Engineer: What surface does this minibinder cover on its target, a DUF882 domain-containing protein from Undibacterium?

Target: MYKPPANLDTSTVPSPRRDFLAKSFAVAAGLILPATVGAANVAAGQLFRPDYYYPEKSGEGRILRRIYLTREASKWHAAERADFLLWGKDGRIDAEGYKRLCWFLRDVRSSRVVQVDMRLAALITAVQSHFWFNQGIHGYYHLTSGYRSWVTNDQTEGAAADSGHVYAGAADGWLDGVSVEDLAGAALSLRAGGVGLYKKRGFVHTDVVGKPNLWKA

Starting binder: MLDFLPFPGQPHILNAVIHAVVDKDENPEEKVKKFLKKQPDEDVKEFKKKVKEYSEDEELYKKLKKFMVEILGLSEEDFEKVFSLMKKLEK

Predicted starting complex, target first:
């Protein structure tokens, strides 16, 4: 059920979704950012920009050009930590950085590397940038799940058959220094796709393939 | 700089083909065909359109190969198997 979003015009998004986001997060933050994300699949050059989800802040140096990722050891892989340049000065994605991103988000059970959805790259960038520049929180994103092959997804307890992970368009994780509630709220405000808050398990699912939605597990 | 992205929309069908080819334990063509039946018709049509373009334009084919070998790390042998399967699915 995955489709690229249409070209976005933020001035014309009337939505009950916007009202829901206002109720859920406006009390905590005081203001709601415009709902410019999740519904658009702009021209390919714009889809590759780090400011896709934060257009009004891109010209102020409020978007990180580096990505900071860490992944704890499991029975399928050793612990991994990497930070690297992902976005060039012109806003286009860096080829070596994208190669490293695709490796990092691989299906760790099979070591399968696939094409990561560019909107997911922008989503992770936007979430890290939000806390980095607005709250001074300079942490690593702890990835617990990235791309999942069909076999891995079928073996993952609770995973839907058509989950965003099989599209390389979802990431599960948490961010150093940020509560999972705050991370989920920030991700939801971007309206990029689904947001799953797994408070007891300590992570947030974010994706760019579903309709904007919040679920709590 | 990355100057080419073969499936800028939804990469999931490409990713399924890659997995099916490099998982040597199974019939890759049938596995991907079952997956395609579960996908929106628009996504399957767009995938087939891109495959036809890569089959008919030598410069686009070279860009696809470069991306899959250099960015995704496929061997040239596995790339040829992936592309062969893509062509079978396109018809």
């Amino acid at each position: 059920m995955y489709k690229p979003p249409a070209n976005l015009d933020t001035s014309t998004v009337p939505s009950p979704r916007r009202d829901f986001l206002a109720k859920s997060f406006a009390v905590a933050a005081g203001l709601i950012l415009p709902a410019t994300v999740g519904a658009a699949n702009v021209a390919a050059g714009q889809l590759f920009r780090p400011d896709y989800y934060y257009p009004e802040k891109s010209g102020e140096g409020r978007i990180l050009r580096r990505i900071y990722l860490t992944r704890e050891a499991s029975k399928w892989h050793a612990a991994e930590r990497a930070d690297f340049l992902l976005w060039g000065k012109d806003g286009r994605i860096d080829a070596e950085g994208y190669k490293r991103l695709c490796w990092f988000l691989r299906d760790v059970r099979s070591s399968r590397v696939v094409q990561v959805d560019m909107r997911l790259a922008a989503l992770i960038t936007a979430v890290q940038s939000h806390f980095w520049f607005n709250q001074g929180i300079h942490g690593y994103y702890h990835l617990t799940s990235g791309y999942r092959s069909w076999v891995t997804n079928d073996q993952t307890e609770g995973a839907a058959a058509d989950s965003g992970h099989v599209y390389a368009g979802a990431a599960d994780g948490w961010l150093d220094g940020v509560s999972v509630e705050d991370l989920a709220g920030a991700a939801l405000s971007l309206r990029a796709g689904g947001v799953g808050l797994y408070k007891k398990r300590g992570f947030v699912h974010t994706d760019v393939v579903g309709k904007p939605n919040l679920w709590k597990a | 700089m990355l100057d080419f992205l073969p499936f800028p929309g939804q990469p999931h069908i490409l990713n399924a083909v890659i997995h099916a080819v490099v998982d040597k334990d199974e019939n890759p063509e049938e596995k991907v065909k079952k997956f395609l039946k579960k996908q929106p018709d628009e996504d399957v049509k767009e995938f087939k359109k891109k495959v036809k373009e890569y089959s008919e334009d030598e410069e686009l084919y070279k860009k696809l190969k470069k991306f899959m070998v250099e960015i995704l790390g496929l061997s040239e042998e596995d790339f040829e198997k992936v592309f062969s399967l893509m062509k079978k699915l396109e018809k």

Analyst: It covers a stretch of helices and loops, from the target's Ile93 and Tyr98, across Arg112 to Gln115, and on to Trp150 and Tyr167. Every structure and binding outcome here is computed, not measured.

Engineer: What does L5W/I71M do to binding?

Analyst: It greatly weakens predicted binding. In the binder's opening loop, Leu5 lies against the target's Tyr98, Gln115 and Met118; tryptophan trades Gln115 for Ile93. In helix 4, methionine at 71 loses the target's Ala95. The binder shifts, and its Phe7 backbone loses a hydrogen bond to Gln115. The bulky ring may be responsible, but neither substitution is tested alone. The starting design remains the parent sequence, the best so far.

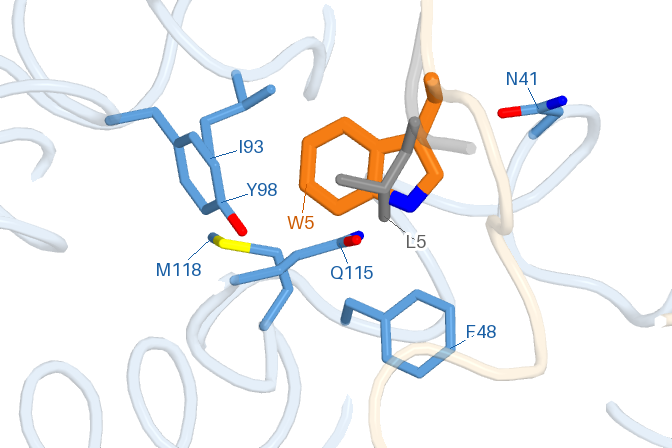
L5W near the target's Ile93, Tyr98, Gln115 and Met118, with the old side chain gray, the new one orange and target residues blue. Only one of the repeated predictions is pictured each time, with dashes for its possible hydrogen bonds; the text counts only contacts that most of the models share.

Engineer: Suppose Q10M/N15Y were present. Would this be a poorer binder?

Analyst: Yes, far poorer in the prediction. The binder's loop residue Gln10 has no stable contact, but Asn15 in helix 1 touches the target's Val114 and hydrogen-bonds to the Gln115 backbone. The variant cannot be reliably placed. Tyrosine may not fit where the small amide does, though the paired change leaves that uncertain.

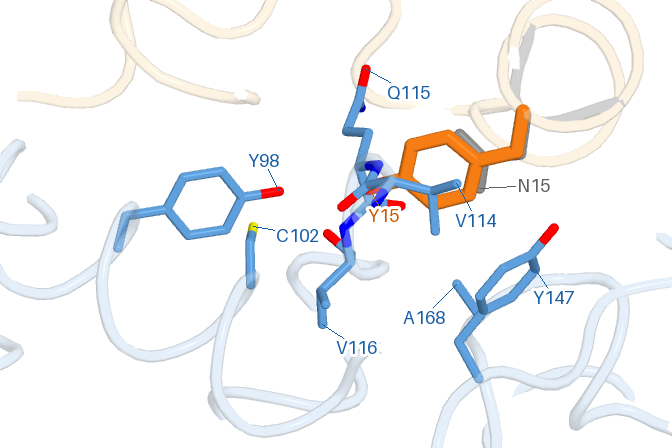
N15Y overlaid on the earlier pose, near the target's Val114, Gln115 and Tyr147.

Engineer: Evaluate the effect of M1K on affinity.

Analyst: Predicted affinity decreases. The binder's Met1 rests against the target's Gly88, Arg92 and Asp94. Lysine keeps only Arg92, and the pose moves. A positive charge plausibly sits less comfortably beside arginine than neutral methionine does.

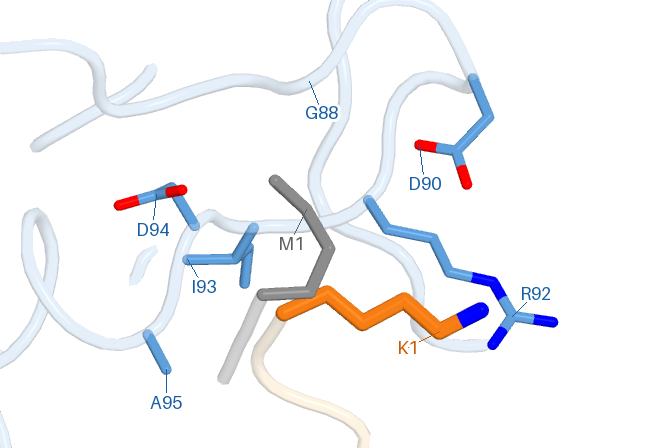
M1K beside the target's Gly88, Arg92 and Asp94.

Engineer: Which direction does binding move with P11Q/H19A?

Analyst: Upward in the prediction, so this becomes the parent sequence. Both positions are in helix 1. The binder's Pro11 touches the target's Gln115; in a shifted pose, glutamine keeps that contact and hydrogen-bonds to Asp117 and the Tyr167 backbone. The binder's His19 meets the target's Ser149, whereas alanine only grazes Arg112 and Tyr147. The new hydrogen bonds are a plausible explanation, but the trial does not separate the substitutions.

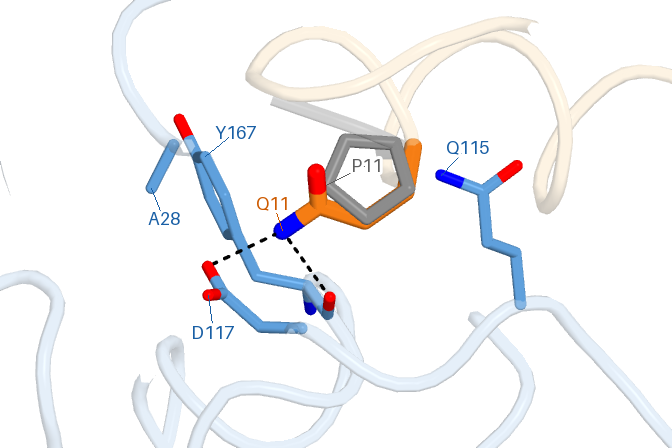
P11Q, with the old binder overlaid on the new pose, near the target's Gln115, Asp117 and Tyr167.

Engineer: How's binding affected by V22L?

Analyst: Positively, as modelled, and leucine joins the parent sequence. The binder's Val22, in helix 1, leans on the target's Arg112. Leucine does too, and as the pose adjusts its backbone gains a hydrogen bond to that arginine. The longer side chain may seat the helix more favorably.

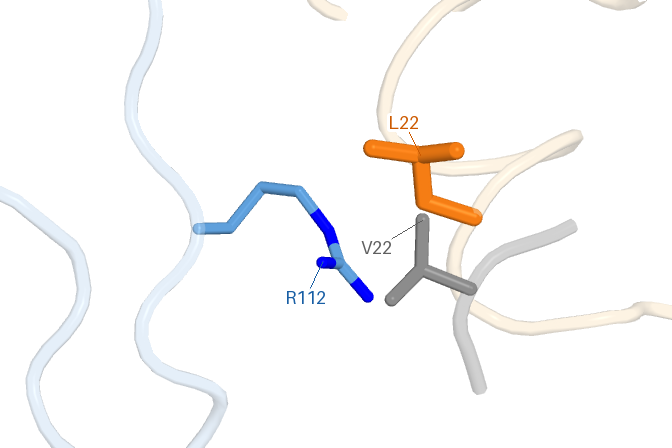
V22L beside the target's Arg112.

Engineer: What does I71Y do to binding?

Analyst: It sharply weakens predicted binding. In the parent sequence, Ile71 contacts the target's Tyr98 and Lys99. Tyrosine exchanges Tyr98 for Ala95, and the binder's neighboring Leu72 leaves the target's Cys102 and picks up Val113. The ring may be too large here, displacing helix 4.

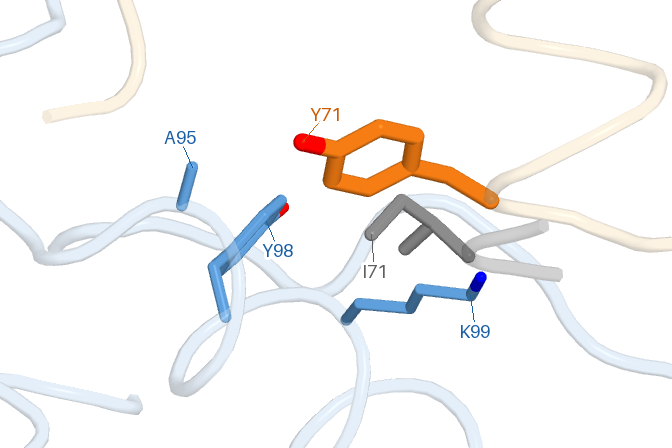
I71Y near the target's Ala95, Tyr98 and Lys99.

Engineer: Suppose G9Y/L72E were present. Would binding be poorer?

Analyst: Yes, it is predicted to be much poorer. The binder's Gly9, in the loop, makes no lasting contact, while Leu72 in helix 4 nestles against the target's Cys102 and Val114. No dependable arrangement emerges for the variant. I suspect the charge on that nonpolar patch, although this trial alone cannot assign the cause.

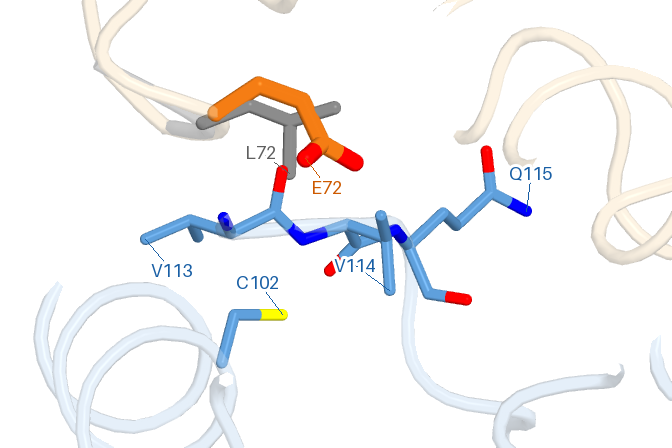
L72E overlaid on the earlier pose, near the target's Cys102, Val113 and Val114.

Engineer: Evaluate the effect of P8S on affinity.

Analyst: Computed affinity decreases. Proline and serine at this binder loop position both just brush the target's Gln115, so the contacts do not explain it. The pose shifts, perhaps because proline's rigidity helps shape the loop.

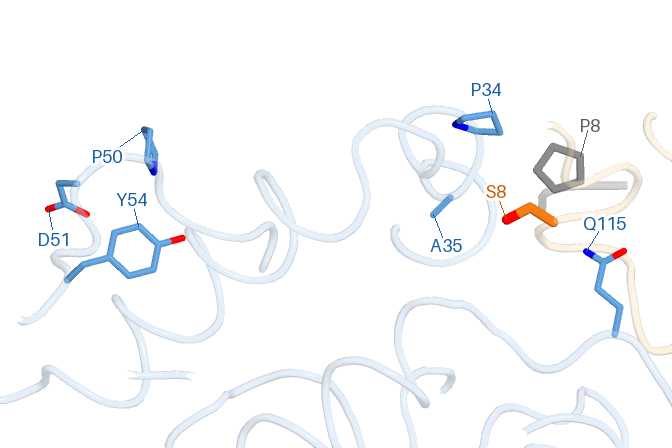
P8S with the target's Pro50, Asp51, Tyr54 and Gln115.

Engineer: Which direction does binding move with Q10I?

Analyst: Nowhere; the prediction stays about flat. Neither side chain holds a contact with the target. The binder's Gln11 regains its apparently intermittent hydrogen bond to the target's Tyr167, and its Asn15 reaches the target's Tyr147, without clear benefit. The parent sequence keeps Gln10.

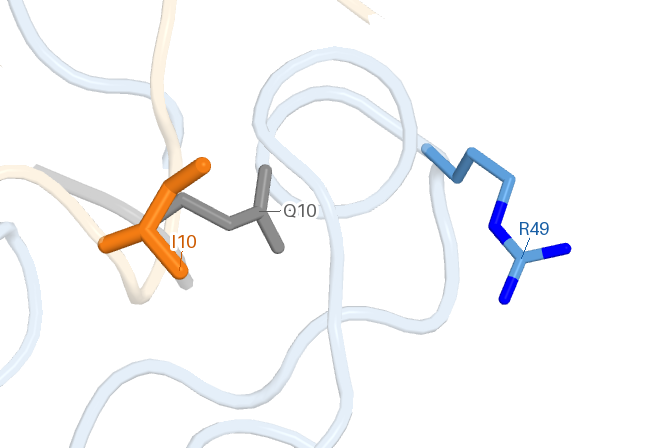
Q10I with the target's Arg49.

Engineer: How's binding affected by P6K/E70L?

Analyst: Very negatively, in the prediction. The binder's Pro6 skims the target's Gln115 from the loop, and its Glu70, in helix 4, makes a backbone hydrogen bond to the target's Lys99. The variant has no trustworthy placement. A looser loop or the loss of an acid near that lysine could each contribute.

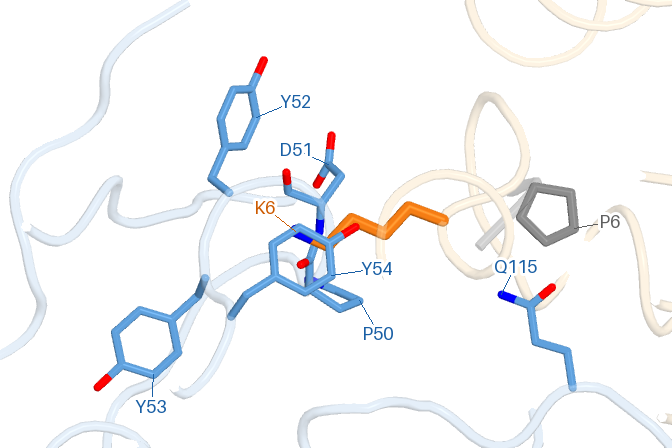
P6K overlaid on the earlier pose, with the target's Pro50 through Tyr54 and Gln115.

Engineer: What does L72E alone do to binding?

Analyst: It greatly weakens predicted binding, and again the binder cannot be placed with confidence. This substitution is therefore damaging even without G9Y. Leucine suits the target's Cys102 and Val114, whereas glutamate would probably have to shed water there with no compensating charge.

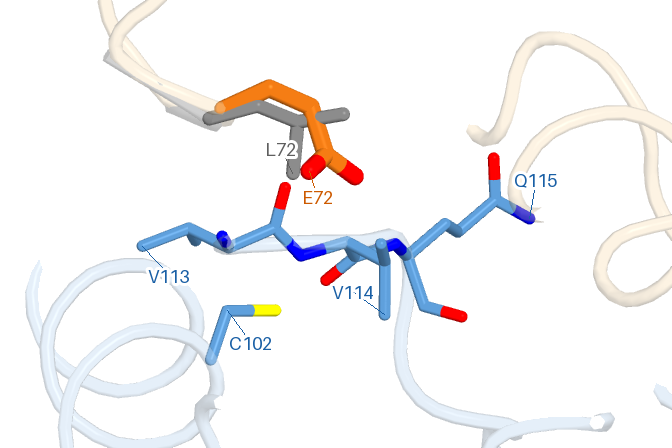
L72E alone, overlaid on the earlier pose beside the target's Cys102 and Val114.

Engineer: Suppose A19D were present. Would this be a poorer binder?

Analyst: No, a better one by prediction, and it becomes the parent sequence. The binder's Ala19 hardly reaches the target's Arg112 and Tyr147. Aspartate forms a salt bridge with Arg112, hydrogen-bonds to Tyr147 and touches Ser149, so a short acid appears well matched to this polar spot.

As the pose shifts, the binder's Phe35 gains the target's Val166, its Ala16 leaves the target's Trp150, and its Leu22 loses the backbone bond to Arg112. The gains seem to outweigh those losses.

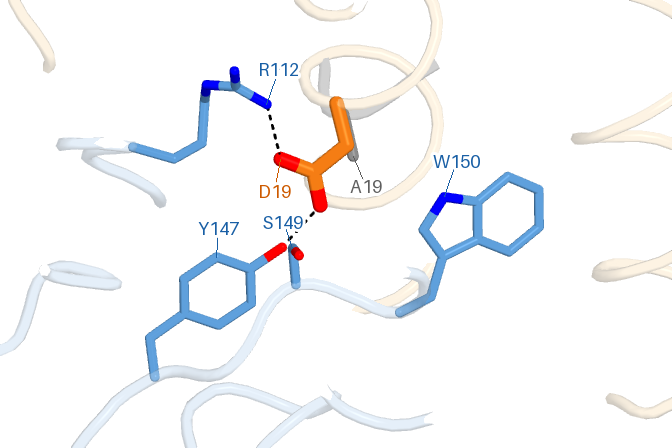
A19D among the target's Arg112, Tyr147, Ser149 and Trp150.

Engineer: Evaluate the effect of I18L on affinity.

Analyst: There is no discernible effect on predicted affinity. In helix 1, the binder's Ile18 touches the target's Arg112, while leucine touches Val114 instead. Elsewhere, the binder's Asp19 adds packing against Arg112 and its Leu72 loses the target's Cys102. It looks like an even trade, and Ile18 stays.

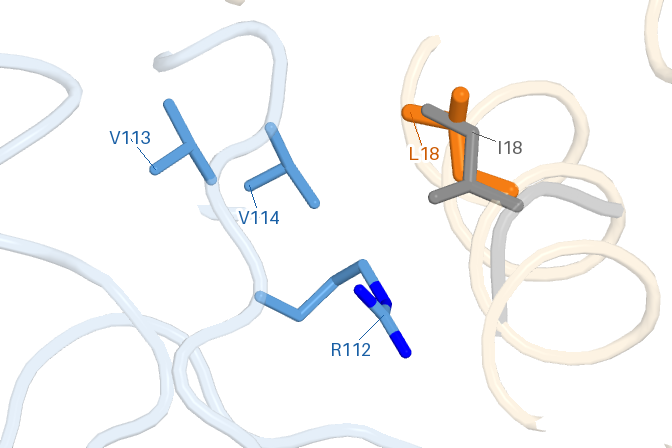
I18L near the target's Arg112, Val113 and Val114.

Engineer: Which direction does binding move with L2I?

Analyst: Downward, as modelled. Both residues at this binder loop position hydrogen-bond backbone to backbone with the target's Ile93 and contact Ile93, Ala95 and Tyr98. The differences lie elsewhere: the binder's Leu14 and Phe35 lose the target's Gln115 and Val166, respectively, though its Ala16 regains Trp150. Branching nearer the backbone may nudge the whole binder.

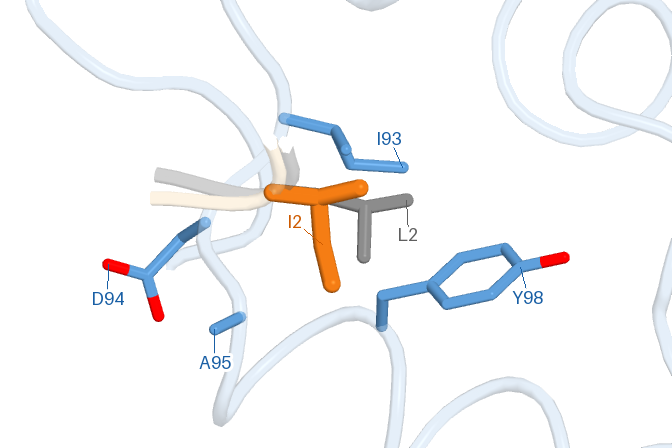
L2I beside the target's Ile93, Ala95 and Tyr98.

Engineer: How's binding affected by N15R?

Analyst: Negatively, in the prediction. Arginine keeps the binder's contacts with the target's Val114 and Tyr147, but hydrogen-bonds to the backbone of Val113 instead of Gln115 and brings a positive charge close to Arg112. The pose shifts, and the binder's Asp19 loses its hydrogen bond to Tyr147. Both length and repulsion probably count against it.

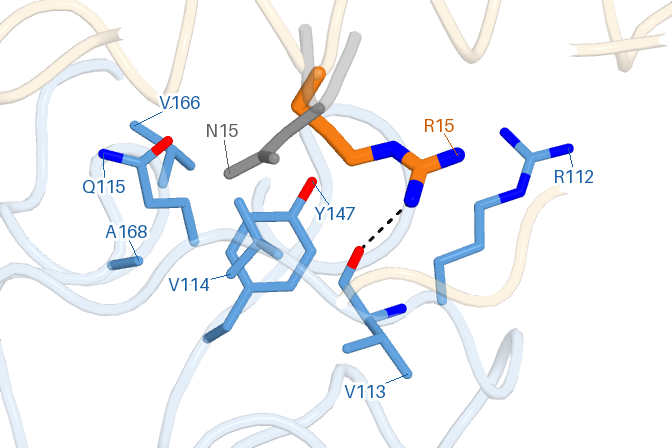
N15R among the target's Arg112, Val113, Val114, Gln115 and Tyr147.

Engineer: What does P40E do to binding?

Analyst: Nothing notable; predicted binding holds steady. Neither proline nor glutamate in this binder loop consistently touches the target, which likely explains it. The parent sequence is unchanged.

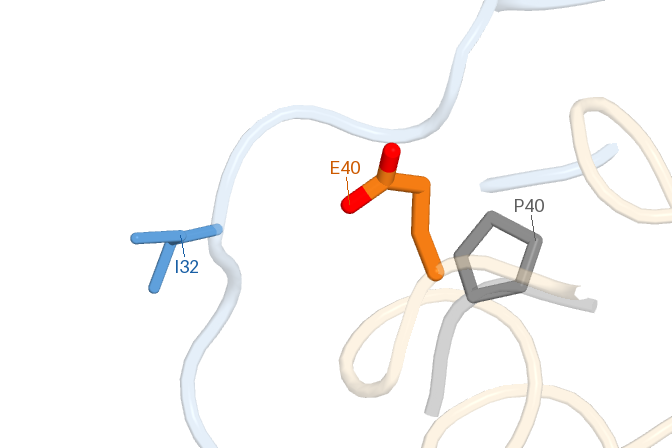
P40E with the target's Ile32.

Engineer: Which design comes out best?

Analyst: The one carrying P11Q/H19D/V22L relative to the start. It is predicted to bind far better, with a confidently modelled interface.

Final binder: MLDFLPFPGQQHILNAVIDAVLDKDENPEEKVKKFLKKQPDEDVKEFKKKVKEYSEDEELYKKLKKFMVEILGLSEEDFEKVFSLMKKLEK

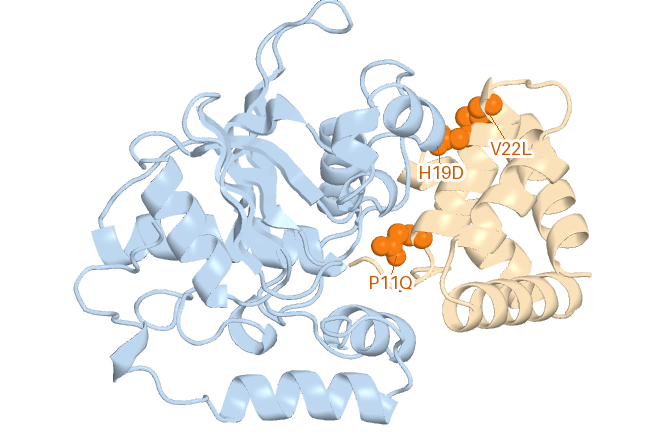
The final complex, with the target pale blue, the binder pale orange and side chains that differ from the start as orange spheres.

Engineer: What does this target want from a binder?

Analyst: Along the binder's helix 1, the predictions favor matched polar groups: aspartate at 19 for the target's Arg112 and Tyr147, a compact asparagine at 15 for the Gln115 backbone, and probably glutamine at 11 for Asp117. The binder's Leu22 is favored over valine against Arg112, and its Asp23 also forms a salt bridge there.

Elsewhere they favor nonpolar side chains of the original shape. The binder's Met1, Leu2 and probably Leu5 suit the surface around the target's Arg92, Ile93 and Tyr98, while its Ile71 and Leu72 cover the target's Tyr98, Lys99, Cys102 and Val114. Proline is preferred to serine at binder position 8, and positions 10, 18 and 40 tolerate the single substitutions tried.

The predictions argue against a positive charge at binder position 1 or 15, an acid at 72, a large ring at 71, and even the modest change to isoleucine at 2.